Q: How can a nanobody cover a patch of oily tryptophan and leucine side chains while satisfying the polar groups that run between them? That is the problem at this site on a DUF7768 domain-containing protein from Gammaproteobacteria.

The target sequence is: MQTKLIYVAGPYRGVTQEAIKLNIAVAKQVGKLVAQKGWMPVIPHLNTCEFELIAPELKDEFWLEGTMELMRRCWAVVLCPGWQNSSGTLAEIKEAKRLNLTVYETEHHVPKLEALWS

The starting nanobody is: QVQLVESGGGLVQTGGSLRLSCAASGRTFSINAMGWFRQAPGKEREFVSSIRWIIGNTFYANSVKGRFTISRDNAKNTVYLQMNSLKAEDTAVYYCAAIGVVLGEYGVTGPQSYWGQGTQVTVSS

Predicted complex (target, then binder):
Amino acid sequence: MQTKLIYVAGPYRGVTQEAIKLNIAVAKQVGKLVAQKGWMPVIPHLNTCEFELIAPELKDEFWLEGTMELMRRCWAVVLCPGWQNSSGTLAEIKEAKRLNLTVYETEHHVPKLEALWS
Amino acid sequence: QVQLVESGGGLVQTGGSLRLSCAASGRTFSINAMGWFRQAPGKEREFVSSIRWIIGNTFYANSVKGRFTISRDNAKNTVYLQMNSLKAEDTAVYYCAAIGVVLGEYGVTGPQSYWGQGTQVTVSS
């Protein structure tokens, strides 16, 4: 069986640390749900969390370009709730459409991996 | 609405080569990926190879790595499978498949798969 990556796209930034923690928790939950369907989730919220604290010398562009490249390598994208108000996620959706990546508006729409080619 | 038509199957000796083609027509602008599957008599259909349509990343089943090469011509909406060093166990009906995205404002509610009718490949000793 061939591993398939799915990118979990959603808000990360927030006005408060509590909002950031909520965004991460939502992304983790979506990632868990798609993993239970057989996909390997790529969750940028977990991959780069706290790096703004431990590597502050790296500019935002480095992280944004890196996570965009992670998305390009995925088979599909799944959106977290709140995506409509996230400029970062909207930019990711635009790029995903340019590359004909499947964009699932909610994890409920993500098929079990074994049914991908059904 | 994507139609897939395979060609290039036939009879070939062990160690020989064949090139399969699959032409897509219809709403081809929304194709995410195309690929090849095969089904030998009495066996389940199995994955052979796929290619991401826009990006061009390729994927292969372990049983065909190094022997088969998938490629595409986006201008012709065609995917190819070059099959080299053919073995008796490669004998099967080969199916072309495509995954399309449904045009909506933001995405799809589920995958849409399209399948060709299949082309027979027979490898004799």
């Amino acid at each position: 069986m061939q591993t398939k990556l799915i990118y979990v796209a959603g808000p990360y930034r927030g006005v408060t640390q509590e909002a950031i923690k909520l965004n991460i928790a939502v992304a983790k939950q979506v990632g868990k749900l798609v993993a239970q369907k057989g996909w390997m989730p790529v969750i940028p919220h977990l991959n780069t969390c706290e790096f703004e604290l431990i590597a502050p010398e790296l500019k935002d562009e480095f992280w944004l370009e890196g996570t965009m490249e992670l998305m390009r390598r995925c088979w599909a994208v799944v959106l977290c709730p709140g995506w409509q108000n996230s400029s970062g996620t909207l930019a990711e959706i635009k790029e995903a459409k340019r590359l004909n990546l499947t964009v699932y508006e909610t994890e409920h729409h993500v098929p079990k991996l074994e049914a991908l080619w059904s | 609405q994507v139609q897939l038509v395979e060609s290039g199957g036939g009879l070939v000796q062990t160690g020989g080569s064949l090139r399969l083609s699959c032409a897509a027509s219809g709403r081809t602008f929304s194709i995410n990926a195309m690929g090849w599957f095969r089904q030998a008599p009495g066996k389940e259909r199995e994955f052979v190879s796929s290619i991401r349509w826009i990006i061009g990343n390729t994927f292969y089943a372990n049983s065909v790595k190094g022997r088969f090469t998938i490629s595409r011509d986006n201008a012709k909406n065609t995917v190819y499978l070059q099959m080299n060093s053919l073995k008796a166990e490669d004998t099967a009906v080969y199916y072309c498949a495509a995954i399309g995205v449904v045009l909506g404002e933001y995405g799809v509610t589920g995958p849409q798969s399209y399948w060709g009718q299949g082309t027979q490949v027979t490898v004799s000793s």

A: Every structure and binding outcome here comes from computation, not measurement. Numbering is sequential along each chain, with no antibody scheme. Changes are always in the binder, and each variant is built on and compared with the reference, the best design so far.

Q: Do the predictions argue against I99Y?

A: Yes, predicted binding drops. The binder's Ile99, in CDR3, nestles against the target's Trp75, Leu116 and Trp117. With tyrosine, no reliable complex emerges, perhaps because the larger, polar-tipped ring fits this hydrophobic cluster poorly.

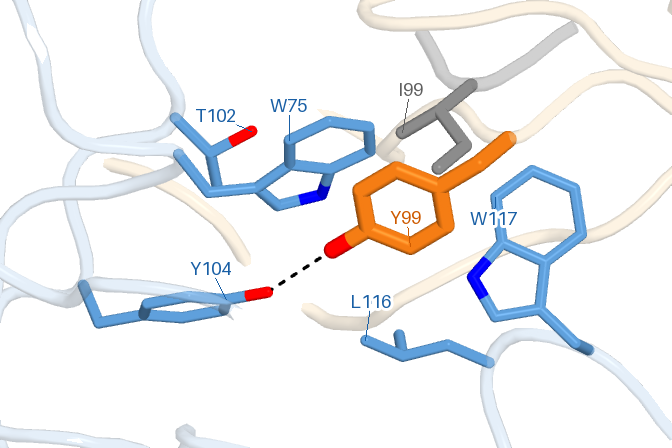
I99Y near the target's Trp75, Leu116 and Trp117, with the old side chain gray, the new one orange and target residues blue. Only one of the repeated predictions is pictured each time, with dashes for its possible hydrogen bonds; only those that persist from model to model count as bonds in the text.

Q: Does predicted binding get worse or better with E105W?

A: Most likely neither, so the reference stays. The binder's Glu105, in CDR3, hydrogen-bonds through its backbone to the target's Lys97. Tryptophan finds no lasting contact, suggesting that this bond is dispensable.

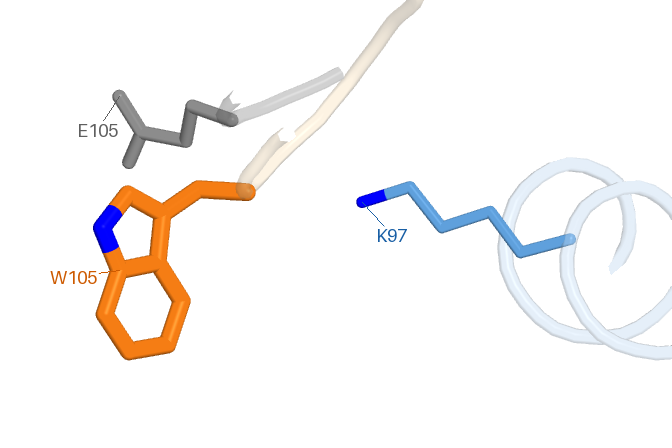
E105W beside the target's Lys97.

Q: Verdict on P111W?

A: Detrimental, as predicted here. The binder's Pro111, in CDR3, rests against the target's own Pro111, while the variant has no dependable binding arrangement. Tryptophan may be too bulky, or the loop may need proline's rigidity.

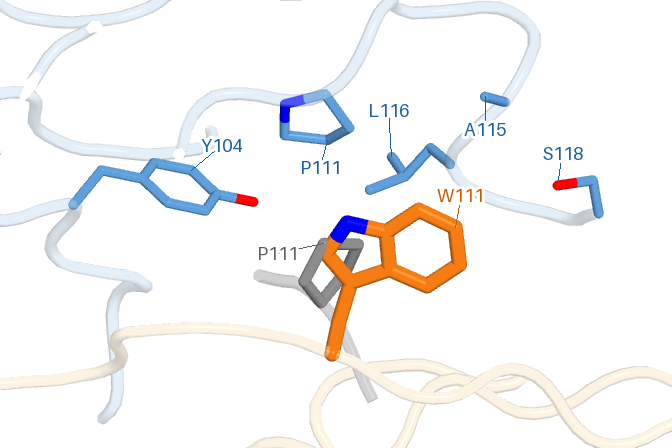
P111W near the target's Tyr104, Pro111 and Leu116.

Q: What is your estimate for F59T together with V108I?

A: The pair strengthens binding, by this estimate, and becomes the reference. In the binder's CDR2, Phe59 touches the target's Gln2 and Trp75; threonine keeps only Gln2. In CDR3, Val108 touches the target's Thr102 and pairs backbones with its Val103; isoleucine holds neither contact. These losses don't explain the gain, and neither change can be credited alone.

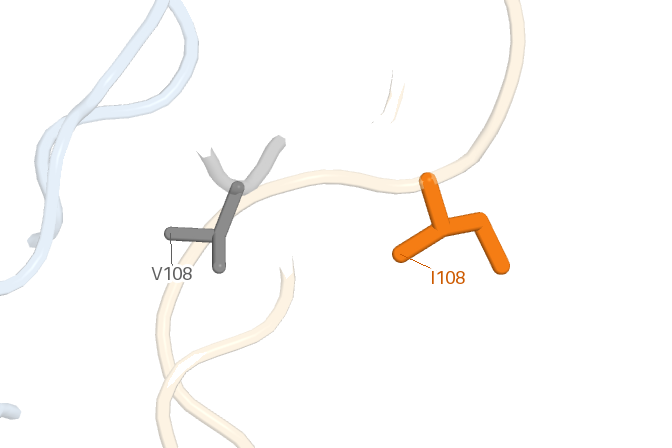
V108I, with the old binder overlaid on the new pose and no target residue close enough to draw.

Q: Would I54N with P111F be expected to bind less well than the reference?

A: Yes, far less well in the model. The binder's Ile54, in CDR2, lies against the target's Leu99 and Asn100, and its Pro111 now meets the target's Tyr104. The variant cannot be placed reliably. Lost hydrophobic contact, added bulk or both could be responsible.

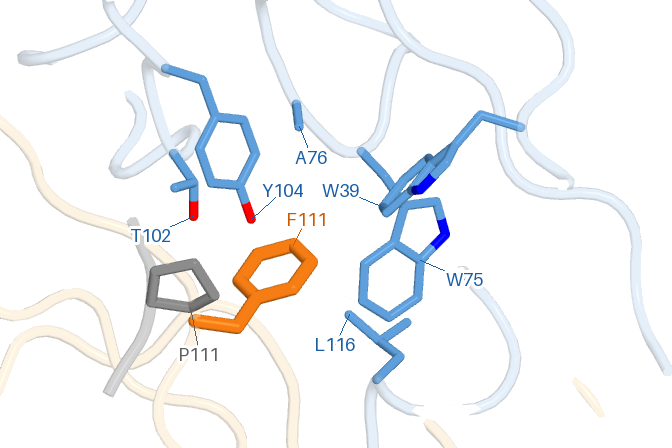
P111F near the target's Trp75, Tyr104 and Leu116.

Q: Does L103D gain or lose predicted affinity?

A: Neither; predicted affinity is conserved, and the change is not kept. The binder's Leu103, in CDR3, leans on the target's Lys97, and aspartate forms a salt bridge there instead. The binder's Trp115 also gains a hydrogen bond to the backbone of the target's Trp117. The cost of stripping water from the charges may cancel these gains.

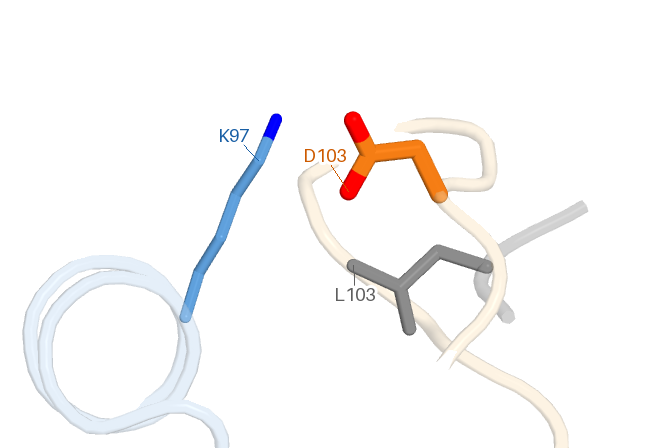
L103D beside the target's Lys97, with the old binder overlaid on the new pose.

Q: Should N32E be avoided?

A: Yes, modelled binding falls sharply. The binder's Asn32, in CDR1, hydrogen-bonds to the target's Thr102 and to the backbone of its Asn100. Glutamate yields no credible complex, plausibly because it is longer, charged and lacks the amide's hydrogen-bond donor.

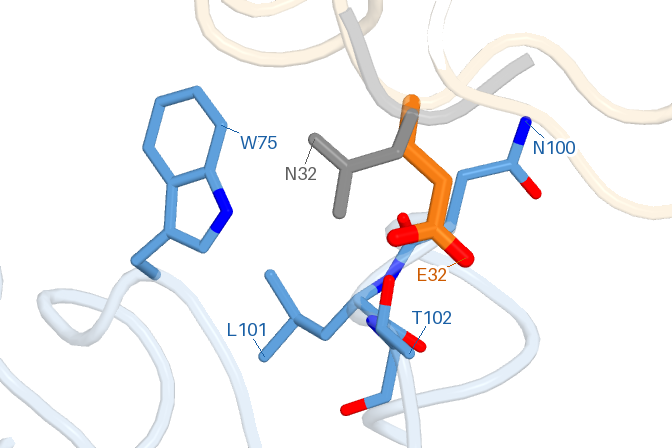
N32E near the target's Trp75, Asn100 and Thr102, overlaid on the earlier pose.

Q: Is binding likely to be worse or better with I54P plus P111L?

A: Much worse, most likely. The binder's Ile54 covers the target's Leu99 and Asn100, and its Pro111 touches the target's Tyr104; the variant has no trustworthy fit. Adding one proline and removing another could distort either loop, so the blame cannot be assigned.

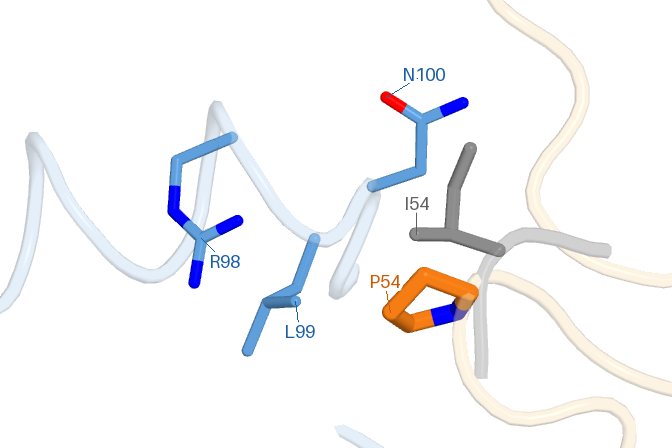
I54P near the target's Arg98, Leu99 and Asn100, overlaid on the earlier pose.

Q: And the verdict on S30D with S113D?

A: Strongly detrimental, by prediction. The binder's Ser30, in CDR1, only grazes the target's Asn100, while Ser113, in CDR3, hydrogen-bonds to the backbone of the target's Ser118. With both aspartates, the placement becomes uncertain. Either new charge could be at fault.

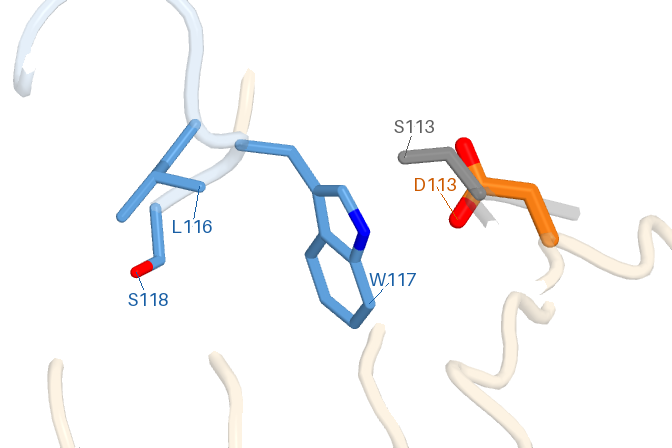
S113D near the target's Leu116, Trp117 and Ser118.

Q: By your best estimate, does I99S strengthen, weaken or preserve binding?

A: It weakens it greatly, by this estimate. In this reference, the binder's Ile99 contacts the target's Leu116 and Trp117; serine gives no convincing complex. Since tyrosine also does poorly, the position seems to need a medium-sized, nonpolar side chain.

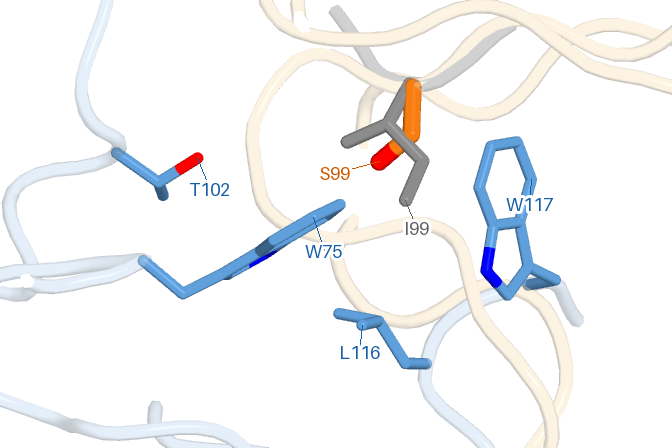
I99S near the target's Trp75, Leu116 and Trp117, overlaid on the earlier pose.

Q: Would Y106G be predicted to bind less well than the reference?

A: No, it is predicted to bind far better, and becomes the reference. The binder's Tyr106, in CDR3, has no persistent partner, whereas glycine makes a backbone hydrogen bond to the target's Glu105. Glycine's flexibility may let the loop turn toward the target.

The binder's CDR1 adjusts too. Asn32 moves its hydrogen bond from the target's Asn100 backbone to the Trp75 backbone and rests against both residues, while Phe29 lets go of Asn100 and Ala33 leaves Trp75.

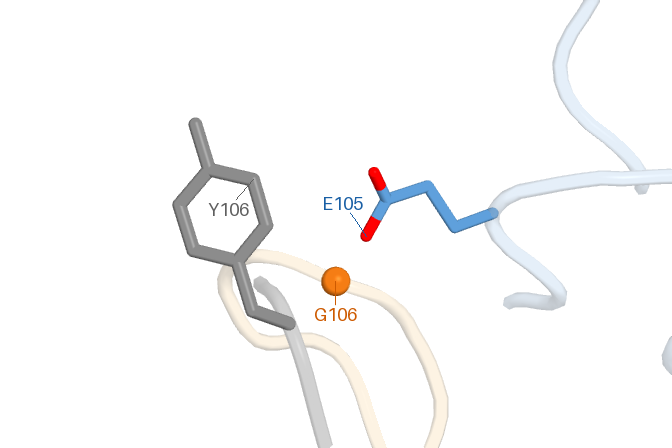
Y106G beside the target's Glu105.

Q: Explain whether R52G with G104L gains or loses predicted affinity.

A: It loses a great deal of predicted affinity. The binder's Arg52, in CDR2, lies along the target's Trp75 and hydrogen-bonds to its backbone, while Gly104, in CDR3, just brushes the target's Glu105. No reliable arrangement survives. Removing the arginine could explain this, but so could restricting the loop with leucine.

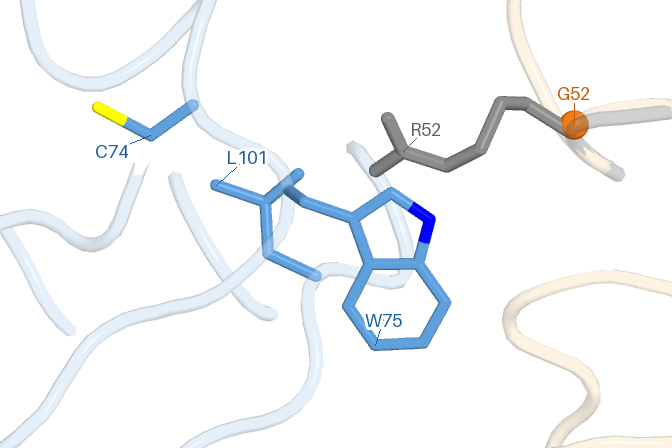
R52G near the target's Cys74, Trp75 and Leu101, overlaid on the earlier pose.

Q: Is I54Q a change to avoid?

A: Yes, computed binding drops. Glutamine still reaches the target's Leu99 and Asn100, as the binder's Ile54 does, but a polar amide is probably a poorer cover for leucine. Among other shifts, the binder's Asn32 leaves the target's Trp75 and bonds to the Asn100 backbone again.

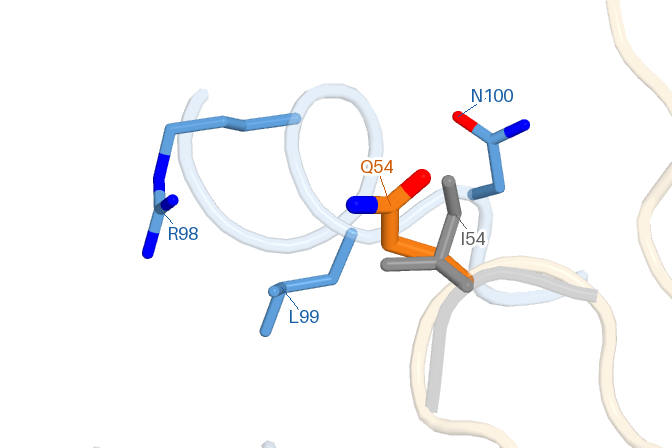
I54Q near the target's Arg98, Leu99 and Asn100.

Q: Does S113D alone make predicted binding worse or better?

A: Much worse, most likely. The binder's Ser113 touches the target's Trp117 and hydrogen-bonds to the Ser118 backbone; aspartate leaves the complex poorly defined. It cannot donate a hydrogen bond as the hydroxyl can, and may be repelled by the end of the target chain at Ser118. This change could account for the earlier loss alongside S30D.

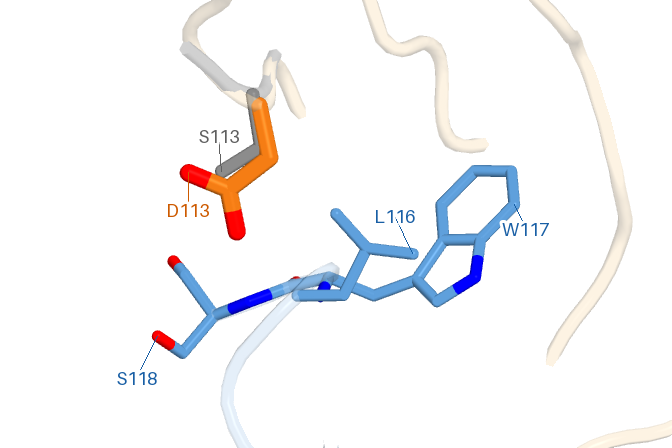
S113D near the target's Leu116, Trp117 and Ser118, overlaid on the earlier pose.

Q: Your verdict on I31V?

A: Beneficial in the predictions, and it becomes the reference. In the binder's CDR1, valine keeps Ile31's backbone hydrogen bond to the target's Asn100, while neighboring Asn32 stops resting against that residue. The contacts offer no clear reason for the gain.

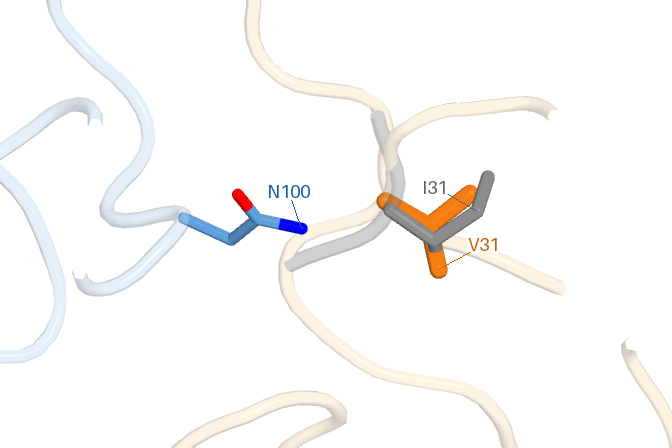
I31V beside the target's Asn100.

Q: What do you estimate for N32E on this reference?

A: It greatly weakens binding, by this estimate. The binder's Asn32 now sits against the target's Trp75 and hydrogen-bonds to its backbone and to Thr102. Glutamate again produces no dependable complex, suggesting that this spot favors a short, neutral amide in either arrangement.

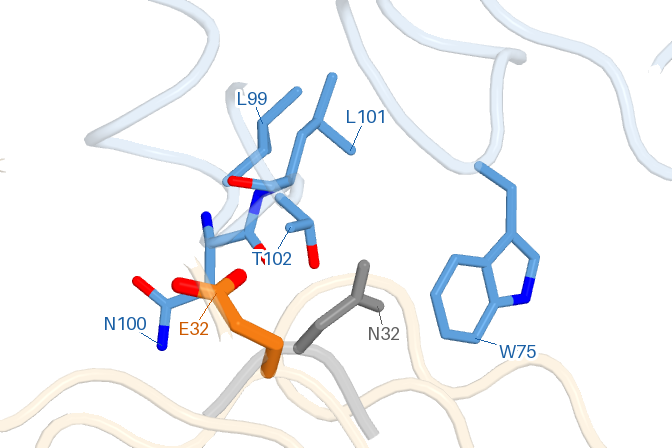
N32E near the target's Trp75, Asn100 and Thr102, overlaid on the earlier pose.

Q: Would L103G bind less well than the reference in the model?

A: Yes, less well, by prediction. Glycine gives up the contact between the binder's Leu103 and the target's Lys97, and the binder's Gly100 loses its backbone bond to the target's Thr102. New contacts with the target's Cys74, Trp83 and Val103 apparently fail to compensate. Since aspartate is tolerated on an earlier reference, reaching Lys97 may matter more than being hydrophobic.

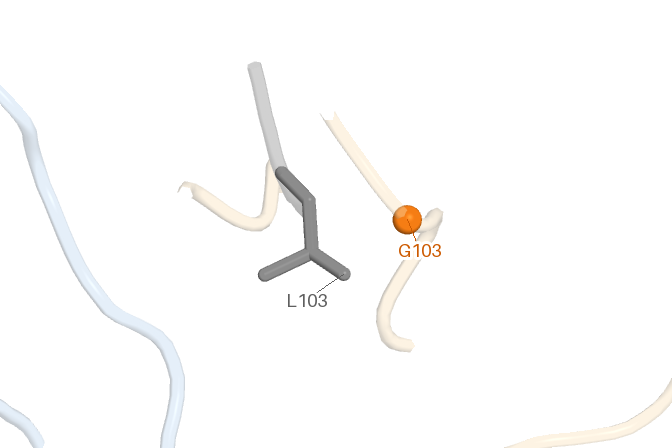
L103G, with the old binder overlaid on the new pose and no target residue close enough to draw.

Q: Does T59Y with P111H gain or lose predicted affinity?

A: It loses predicted affinity. Tyrosine trades the hydrogen bond between the binder's Thr59 and the target's Gln2 for packing against Gln2 and Trp75. The binder's Pro111 has no stable partner in this reference, while histidine hydrogen-bonds to the target's Tyr104 and touches its Pro111. However, the binder shifts: Asn32 and Ile99 no longer rest against the target's Trp75, and Asn32 loses its bond to Thr102. These losses may outweigh the new contacts, though neither change is isolated.

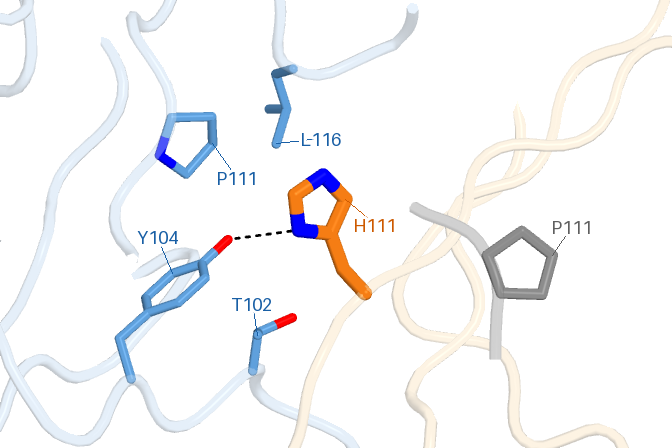
P111H near the target's Tyr104, Pro111 and Leu116, with the old binder overlaid on the new pose.

Q: Which design comes out best overall?

A: The one carrying I31V, F59T, Y106G and V108I. It is predicted to bind far better than the start, with a confidently modelled interface.

Its sequence is: QVQLVESGGGLVQTGGSLRLSCAASGRTFSVNAMGWFRQAPGKEREFVSSIRWIIGNTTYANSVKGRFTISRDNAKNTVYLQMNSLKAEDTAVYYCAAIGVVLGEGGITGPQSYWGQGTQVTVSS

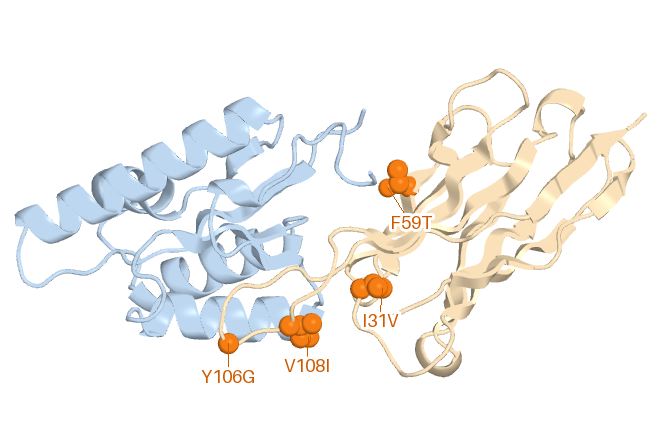
The final complex, with the target pale blue, the binder pale orange and side chains that differ from the start as orange spheres.

Q: What does this target want from a binder?

A: The predictions favor a close hydrophobic fit around the target's Trp75, Leu116 and Trp117, with the binder's Ile99 touching each. The binder's Ala33, Phe37, Ser50, Ala97 and Trp115 also surround Trp117, though their roles are untested. Binder position 54 prefers isoleucine against the target's Leu99, and position 103 seems to need a side chain that reaches the target's Lys97.

For polar contacts, they favor short, neutral side chains on the binder: Asn32 for the target's Trp75 backbone and Thr102, and Ser113 for its Ser118 backbone. Gly106 and Val31 are preferred over the larger originals. Thr59 and Ile108 are supported only as a pair, and Arg52, against the target's Trp75, is never changed alone.

They disfavor acidic residues at binder positions 32 and 113, tyrosine or serine at 99, glutamine at 54 and glycine at 103. Every variant replacing the binder's Pro111 also fares worse, although only tryptophan is tried on its own.